Student: The target is a pyridoxamine 5'-phosphate oxidase N-terminal domain-containing protein from Actinomycetota.

Target sequence: MIDDTVKQLAQQPNFAALSTLMPDGRPQTHVMWVDADDEHLIINTELHRQKARNVERDPRVTVTVIDRENPYHYAEVRGHVVEVVRGDEARAHIDQLSQKYFGQDYDPANIQTERVILRIQPDEVHVR

Starting nanobody: EVQLVESGGGLVQPGGSLTLSCAASGFTLTKGYSAWYRQAPGKKRELVAGIAIDGGLFYDDSVKGRFTISRDNAKNSVYLQMNSLRAEDTAVYYCARWWNLGSRGLRLVWGQGTLVTVSS

All structures and binding effects here are computed predictions, not measurements.

The first candidate carries W98Y and L108F in CDR3. Binder Trp98 hydrogen-bonds to the backbone of target Val55 and Glu56 and lies against both, along with Pro59 and Val81 through Val84. Leu108 grazes target His80 and Val82. Do these mutations disrupt association?

Tutor: Yes, predicted association is severely disrupted, and no reliable pose emerges. Tyrosine may be too small to replace tryptophan, but the two effects can't be separated.

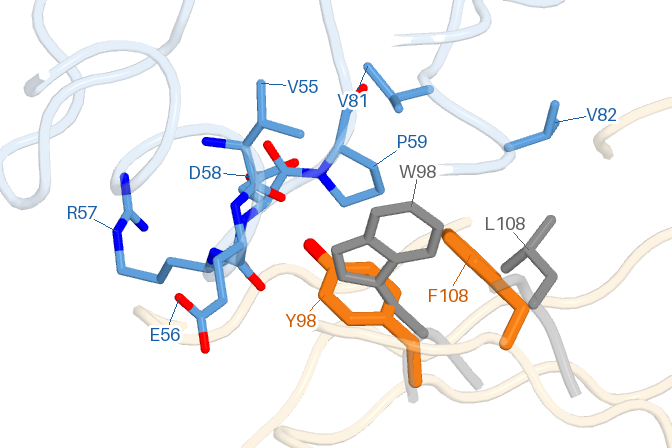
W98Y and L108F overlaid on the earlier pose, with old side chains gray, new ones orange, and target residues, including Glu56, Pro59 and Val82, blue. Each close-up shows one of several predicted models, with close polar atoms joined by dashes; the discussion ignores those that don't recur across predictions.

Student: In CDR2, Ala52 brushes target Asp58, and Ile53 rests on target Arg57. Is A52V with I53Y an upgrade or a downgrade for binding?

Tutor: A predicted upgrade, and the new incumbent. Val52 meets target Arg57 and Asp58, while Tyr53 keeps the Arg57 contact. Elsewhere, Arg104 gains a backbone hydrogen bond with target Arg86, and Leu108 gains backbone pairing and packing with target Val82. Trp98 loses its bond to target Val55 and its packing against Glu83 and Val84. The larger side chains may seat the binder better, though neither earns the credit alone.

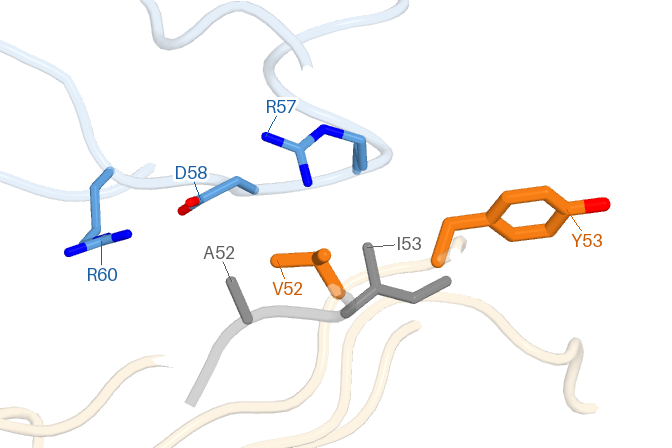
A52V and I53Y beside target Arg57, Asp58 and Arg60.

Student: Arg104 in CDR3 has that backbone bond with target Arg86. How does binding shift, if at all, with R104F?

Tutor: It shifts downward in the predictions. Phe104 keeps the bond, so the contacts don't explain the drop.

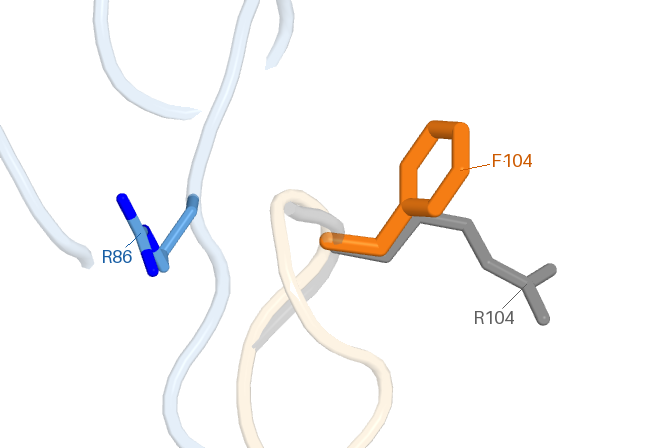
R104F beside target Arg86.

Student: The incumbent's Trp98 bonds to the target's Glu56 backbone and nestles against Pro59, Val81 and Val82. Does W98S damage the interface?

Tutor: Yes, predicted binding suffers badly, with no dependable pose. This mutation isolates position 98, and little serine presumably cannot cover the nonpolar patch beneath tryptophan's indole ring.

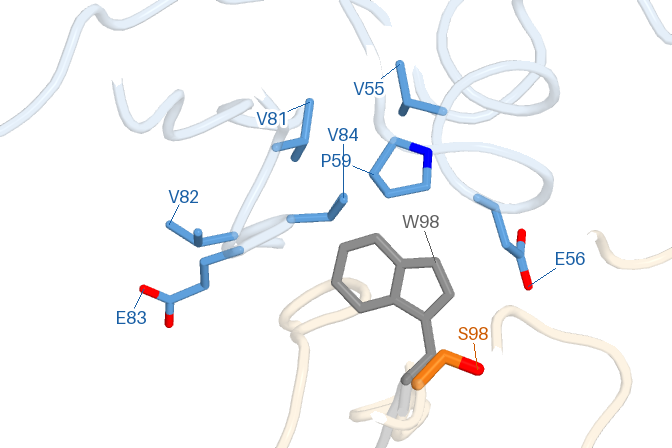
W98S overlaid on the earlier pose, near target Glu56, Pro59 and Val82.

Student: Binder Tyr53 leans on target Arg57, and Trp98 covers that nonpolar patch. Does Y53D with W98K disrupt association?

Tutor: Yes, modelled association is greatly disrupted, and the binder has no clear placement. Burying lysine's charge against proline and valines is probably costly, although Asp53 may contribute.

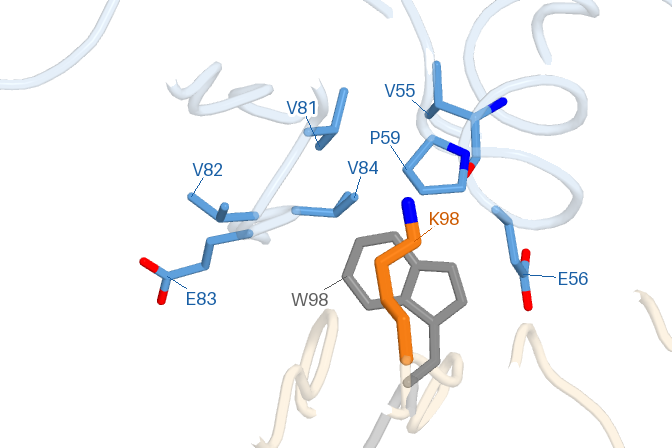
W98K overlaid on the earlier pose, near target Pro59, Val81 and Val82.

Student: Val52 touches target Arg57 and Asp58, with Trp98 on the same patch as before. Is V52N with W98R an upgrade or a downgrade?

Tutor: A steep downgrade in predicted binding, without a trustworthy pose. Arginine can donate hydrogen bonds as tryptophan does, but likely substitutes poorly for its broad nonpolar face. Asn52's share is unknown.

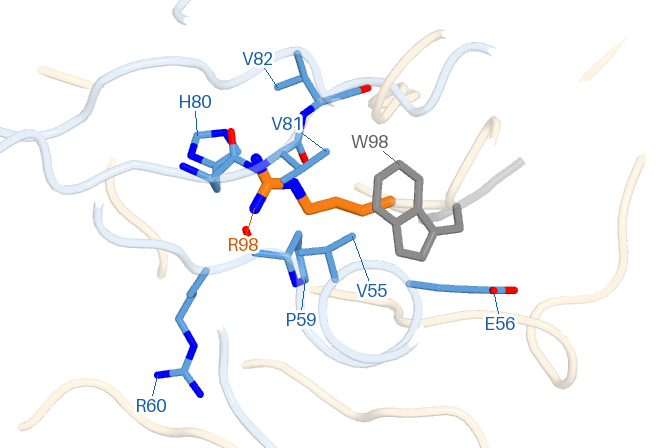
W98R overlaid on the earlier pose, near target Glu56, Pro59 and Val81.

Student: Tyr33 in CDR1 sits against target Pro59. Which way, if any, does binding shift with Y33D?

Tutor: Sharply downward, by prediction, and no convincing pose remains. Aromatic rings stack well on proline, whereas aspartate offers no ring and may be repelled by the target's nearby Glu56 and Asp58.

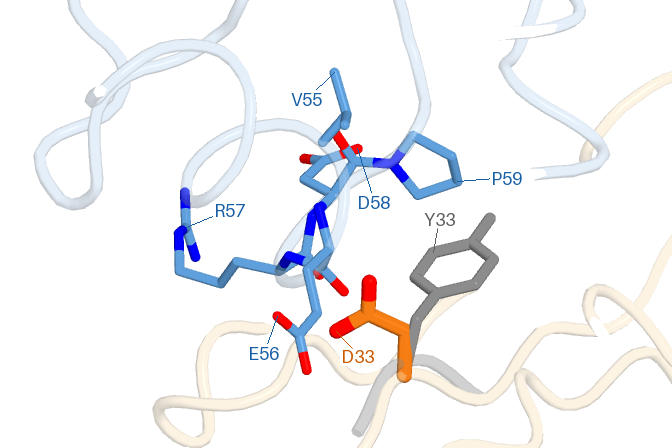
Y33D overlaid on the earlier pose, near target Glu56, Asp58 and Pro59.

Student: Leu108 contacts target Val82 through both side chain and backbone, next to Trp98's patch. Does W98R with L108S damage the interface?

Tutor: Yes, binding is expected to suffer heavily, and the pose is uncertain. Both mutations replace hydrophobic side chains with polar ones, which probably strips away packing. The cost of Ser108 alone is unclear.

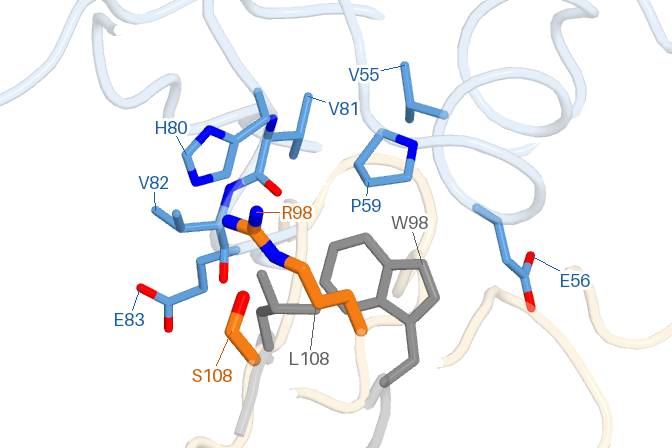
W98R and L108S overlaid on the earlier pose, near target Pro59, His80 and Val82.

Student: Does Y33Q, replacing the ring that rests on target Pro59, disrupt association?

Tutor: Yes, computed association is strongly disrupted, with no settled pose. Glutamine is neutral, so losing tyrosine's ring explains this result and Y33D together better than charge repulsion does.

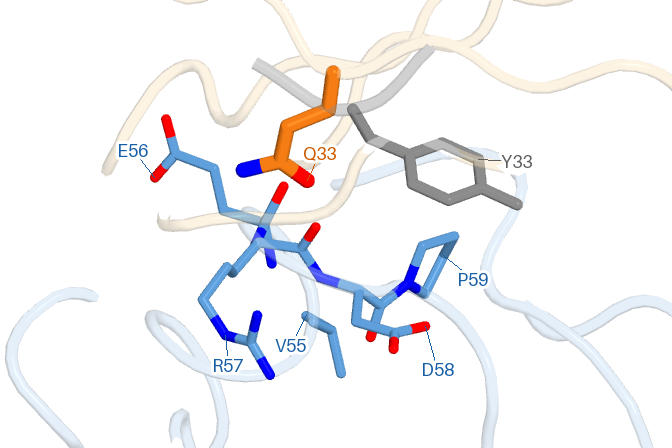
Y33Q overlaid on the earlier pose, near target Asp58 and Pro59.

Student: Binder Phe58 in CDR2 lies against target Arg60. Is F58H an upgrade or a downgrade?

Tutor: A large upgrade in predicted binding, and it becomes the incumbent. His58 keeps the packing and adds a hydrogen bond to target Arg60. Neutral histidine offers both a flat ring and an acceptor nitrogen, which plausibly suits arginine better than a purely hydrocarbon ring.

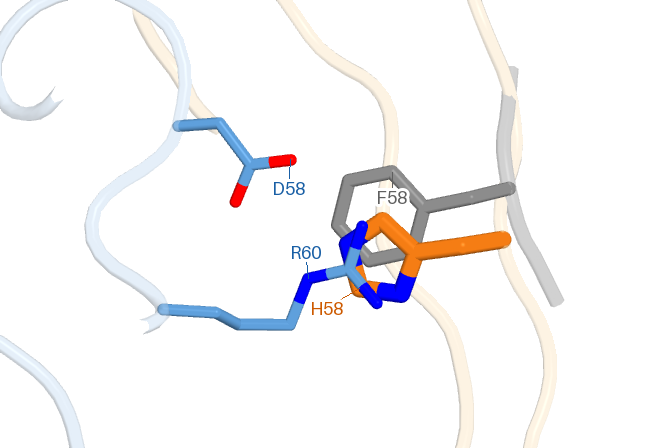
F58H beside target Asp58 and Arg60.

Student: In CDR3, Gly102's backbone bonds to target Arg86, while Trp98 still engages target Glu56, Pro59, Val81 and Val82. How does binding shift, if at all, with W98N and G102W?

Tutor: Far downward in the model, leaving no credible pose. Asparagine lacks the indole's surface, and replacing glycine may strain the loop. Either or both could be responsible.

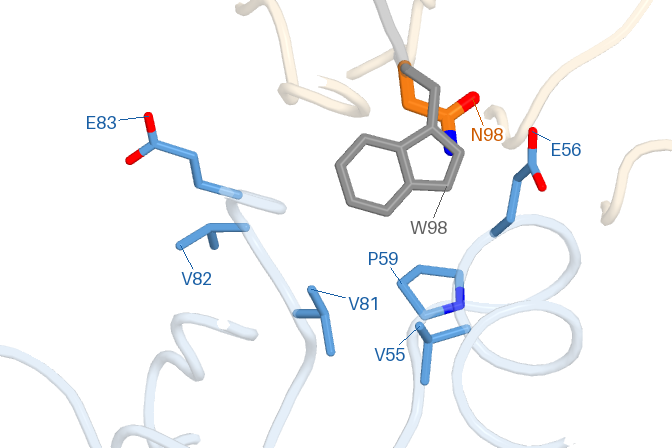
W98N near target Glu56, Pro59 and Val82.

Student: Leu29 in CDR1 makes no lasting contact with the target. Does L29D damage the interface?

Tutor: No, it is predicted to benefit binding, and this candidate takes over as incumbent. Asp29 makes no lasting contact either, but Trp98 regains its bond to the target's Val55 backbone and its packing against Glu83. An indirect effect on loop shape is possible, though the contacts don't show how.

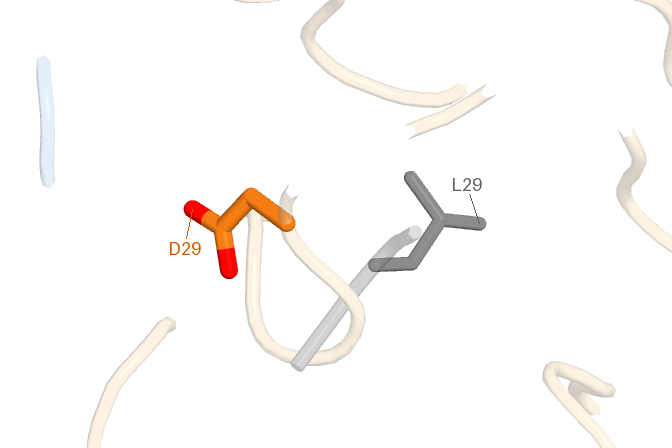
L29D, with no target residue close enough to be drawn.

Student: Leu108 pairs backbones with target Val82 and presses against it. Does L108I disrupt association?

Tutor: Yes, predicted association is badly disrupted. Ile108 still touches target Val82, but the backbone hydrogen bond disappears. Isoleucine branches closer to the main chain, which may nudge this segment out of line with the target strand.

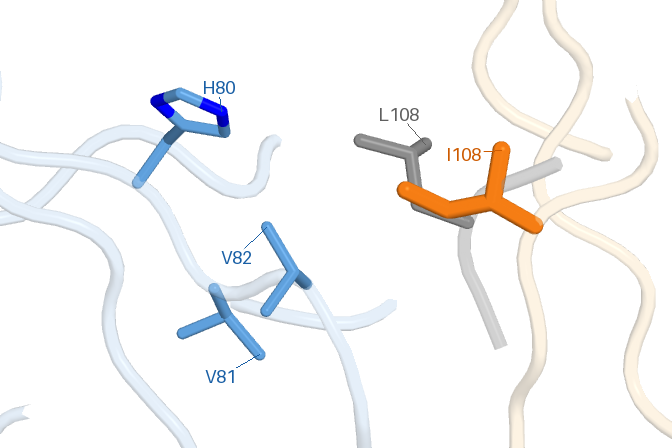
L108I beside target His80, Val81 and Val82.

Student: Tyr33 now rests on target Asp58 and Pro59, and Ser103 in CDR3 skims target Arg86 and Glu114. Is Y33L with S103Q an upgrade or a downgrade?

Tutor: A major predicted downgrade, with no reliable pose. Losing the ring is the likelier cause, given the other results at position 33, but Gln103 can't be excluded.

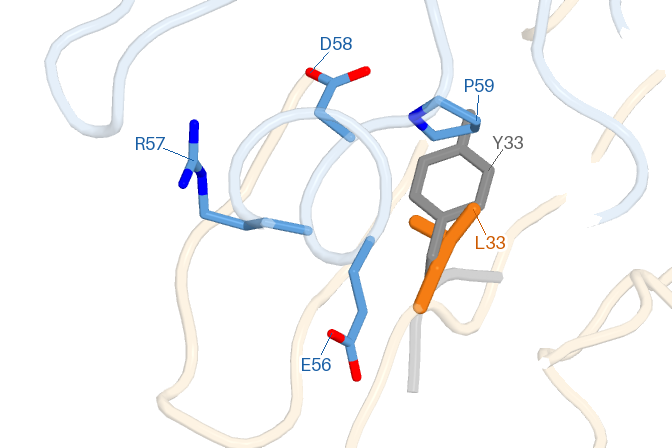
Y33L near target Arg57, Asp58 and Pro59.

Student: Y33V alone changes that same contact with target Asp58 and Pro59. Does binding shift?

Tutor: It shifts steeply downward in the predictions, and the binder's placement is unresolved. Hydrophobicity alone seems insufficient, as valine lacks tyrosine's reach and flat face.

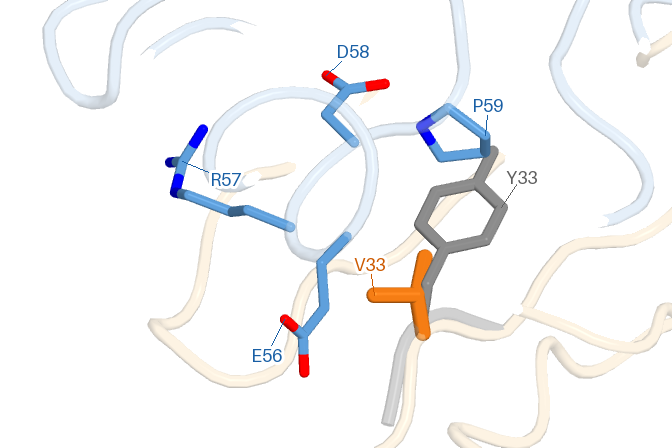
Y33V overlaid on the earlier pose, near target Asp58 and Pro59.

Student: Leu106 in CDR3 touches target Glu56 and Val84 and pairs backbones with the latter. Does L106Y damage the interface?

Tutor: No, predicted binding holds about level, and the incumbent stays. Tyr106 keeps those contacts and adds a hydrogen bond to the target's Glu56 backbone, while Trp98 loses its bond to target Val55. The gain and loss may cancel.

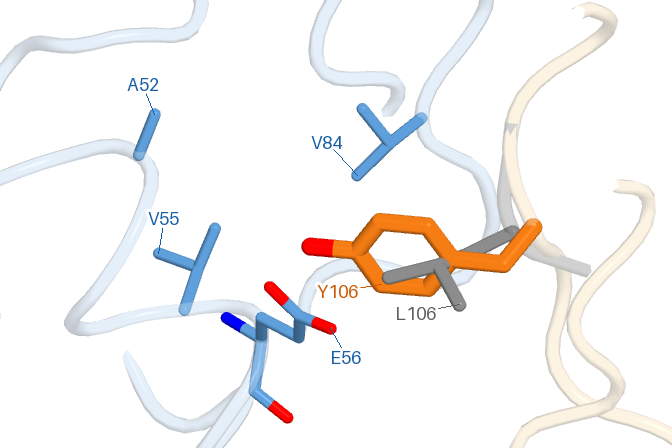
L106Y beside target Val55, Glu56 and Val84.

Student: Arg107 in CDR3 forms a salt bridge with target Glu83. Does R107F disrupt association?

Tutor: Yes, modelled association weakens. Phe107 lies against target Glu83, but that packing apparently cannot replace the charge pairing.

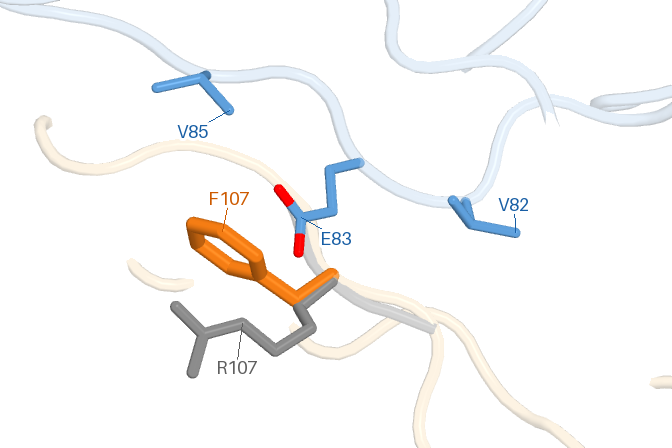
R107F beside target Val82, Glu83 and Val85.

Student: Which design ranks best overall?

Tutor: The incumbent carrying L29D, A52V, I53Y and F58H. It has a confidently modelled interface and is predicted to bind far better than the start.

Its sequence: EVQLVESGGGLVQPGGSLTLSCAASGFTDTKGYSAWYRQAPGKKRELVAGIVYDGGLHYDDSVKGRFTISRDNAKNSVYLQMNSLRAEDTAVYYCARWWNLGSRGLRLVWGQGTLVTVSS

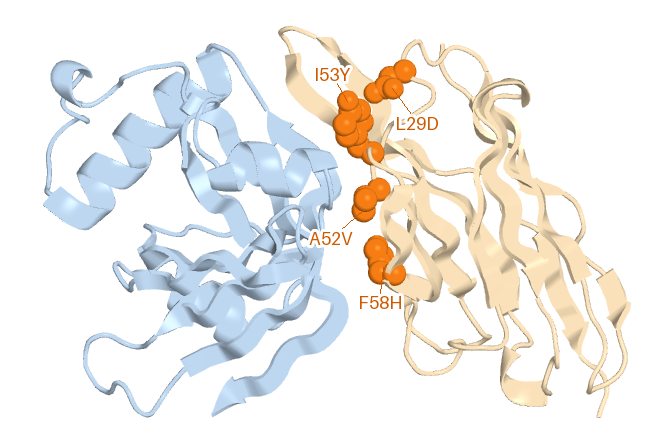
The whole final complex, with the target pale blue, the binder pale orange, and side chains that differ from the start as orange spheres.

Student: What does this target want from a binder?

Tutor: The predictions favor aromatic anchors: Trp98 over target Pro59, Val81 and Val82, bonding to the nearby helix backbone, and Tyr33 against the target's Asp58 and Pro59 loop. They also favor CDR3 backbone pairing, from binder positions 108, 106 and 104 to target Val82, Val84 and Arg86. Position 108 prefers leucine, while 106 accepts leucine or tyrosine.

Around that core, the favored design matches His58 with target Arg60, Arg107 with target Glu83, and the untested Asp54 with target Arg57. Val52 and Tyr53 help as a pair around that arginine, and Asp29 seems to help indirectly.

The predictions argue against smaller or charged replacements for the anchors, isoleucine at 108, and phenylalanine in place of binder Arg104 or Arg107.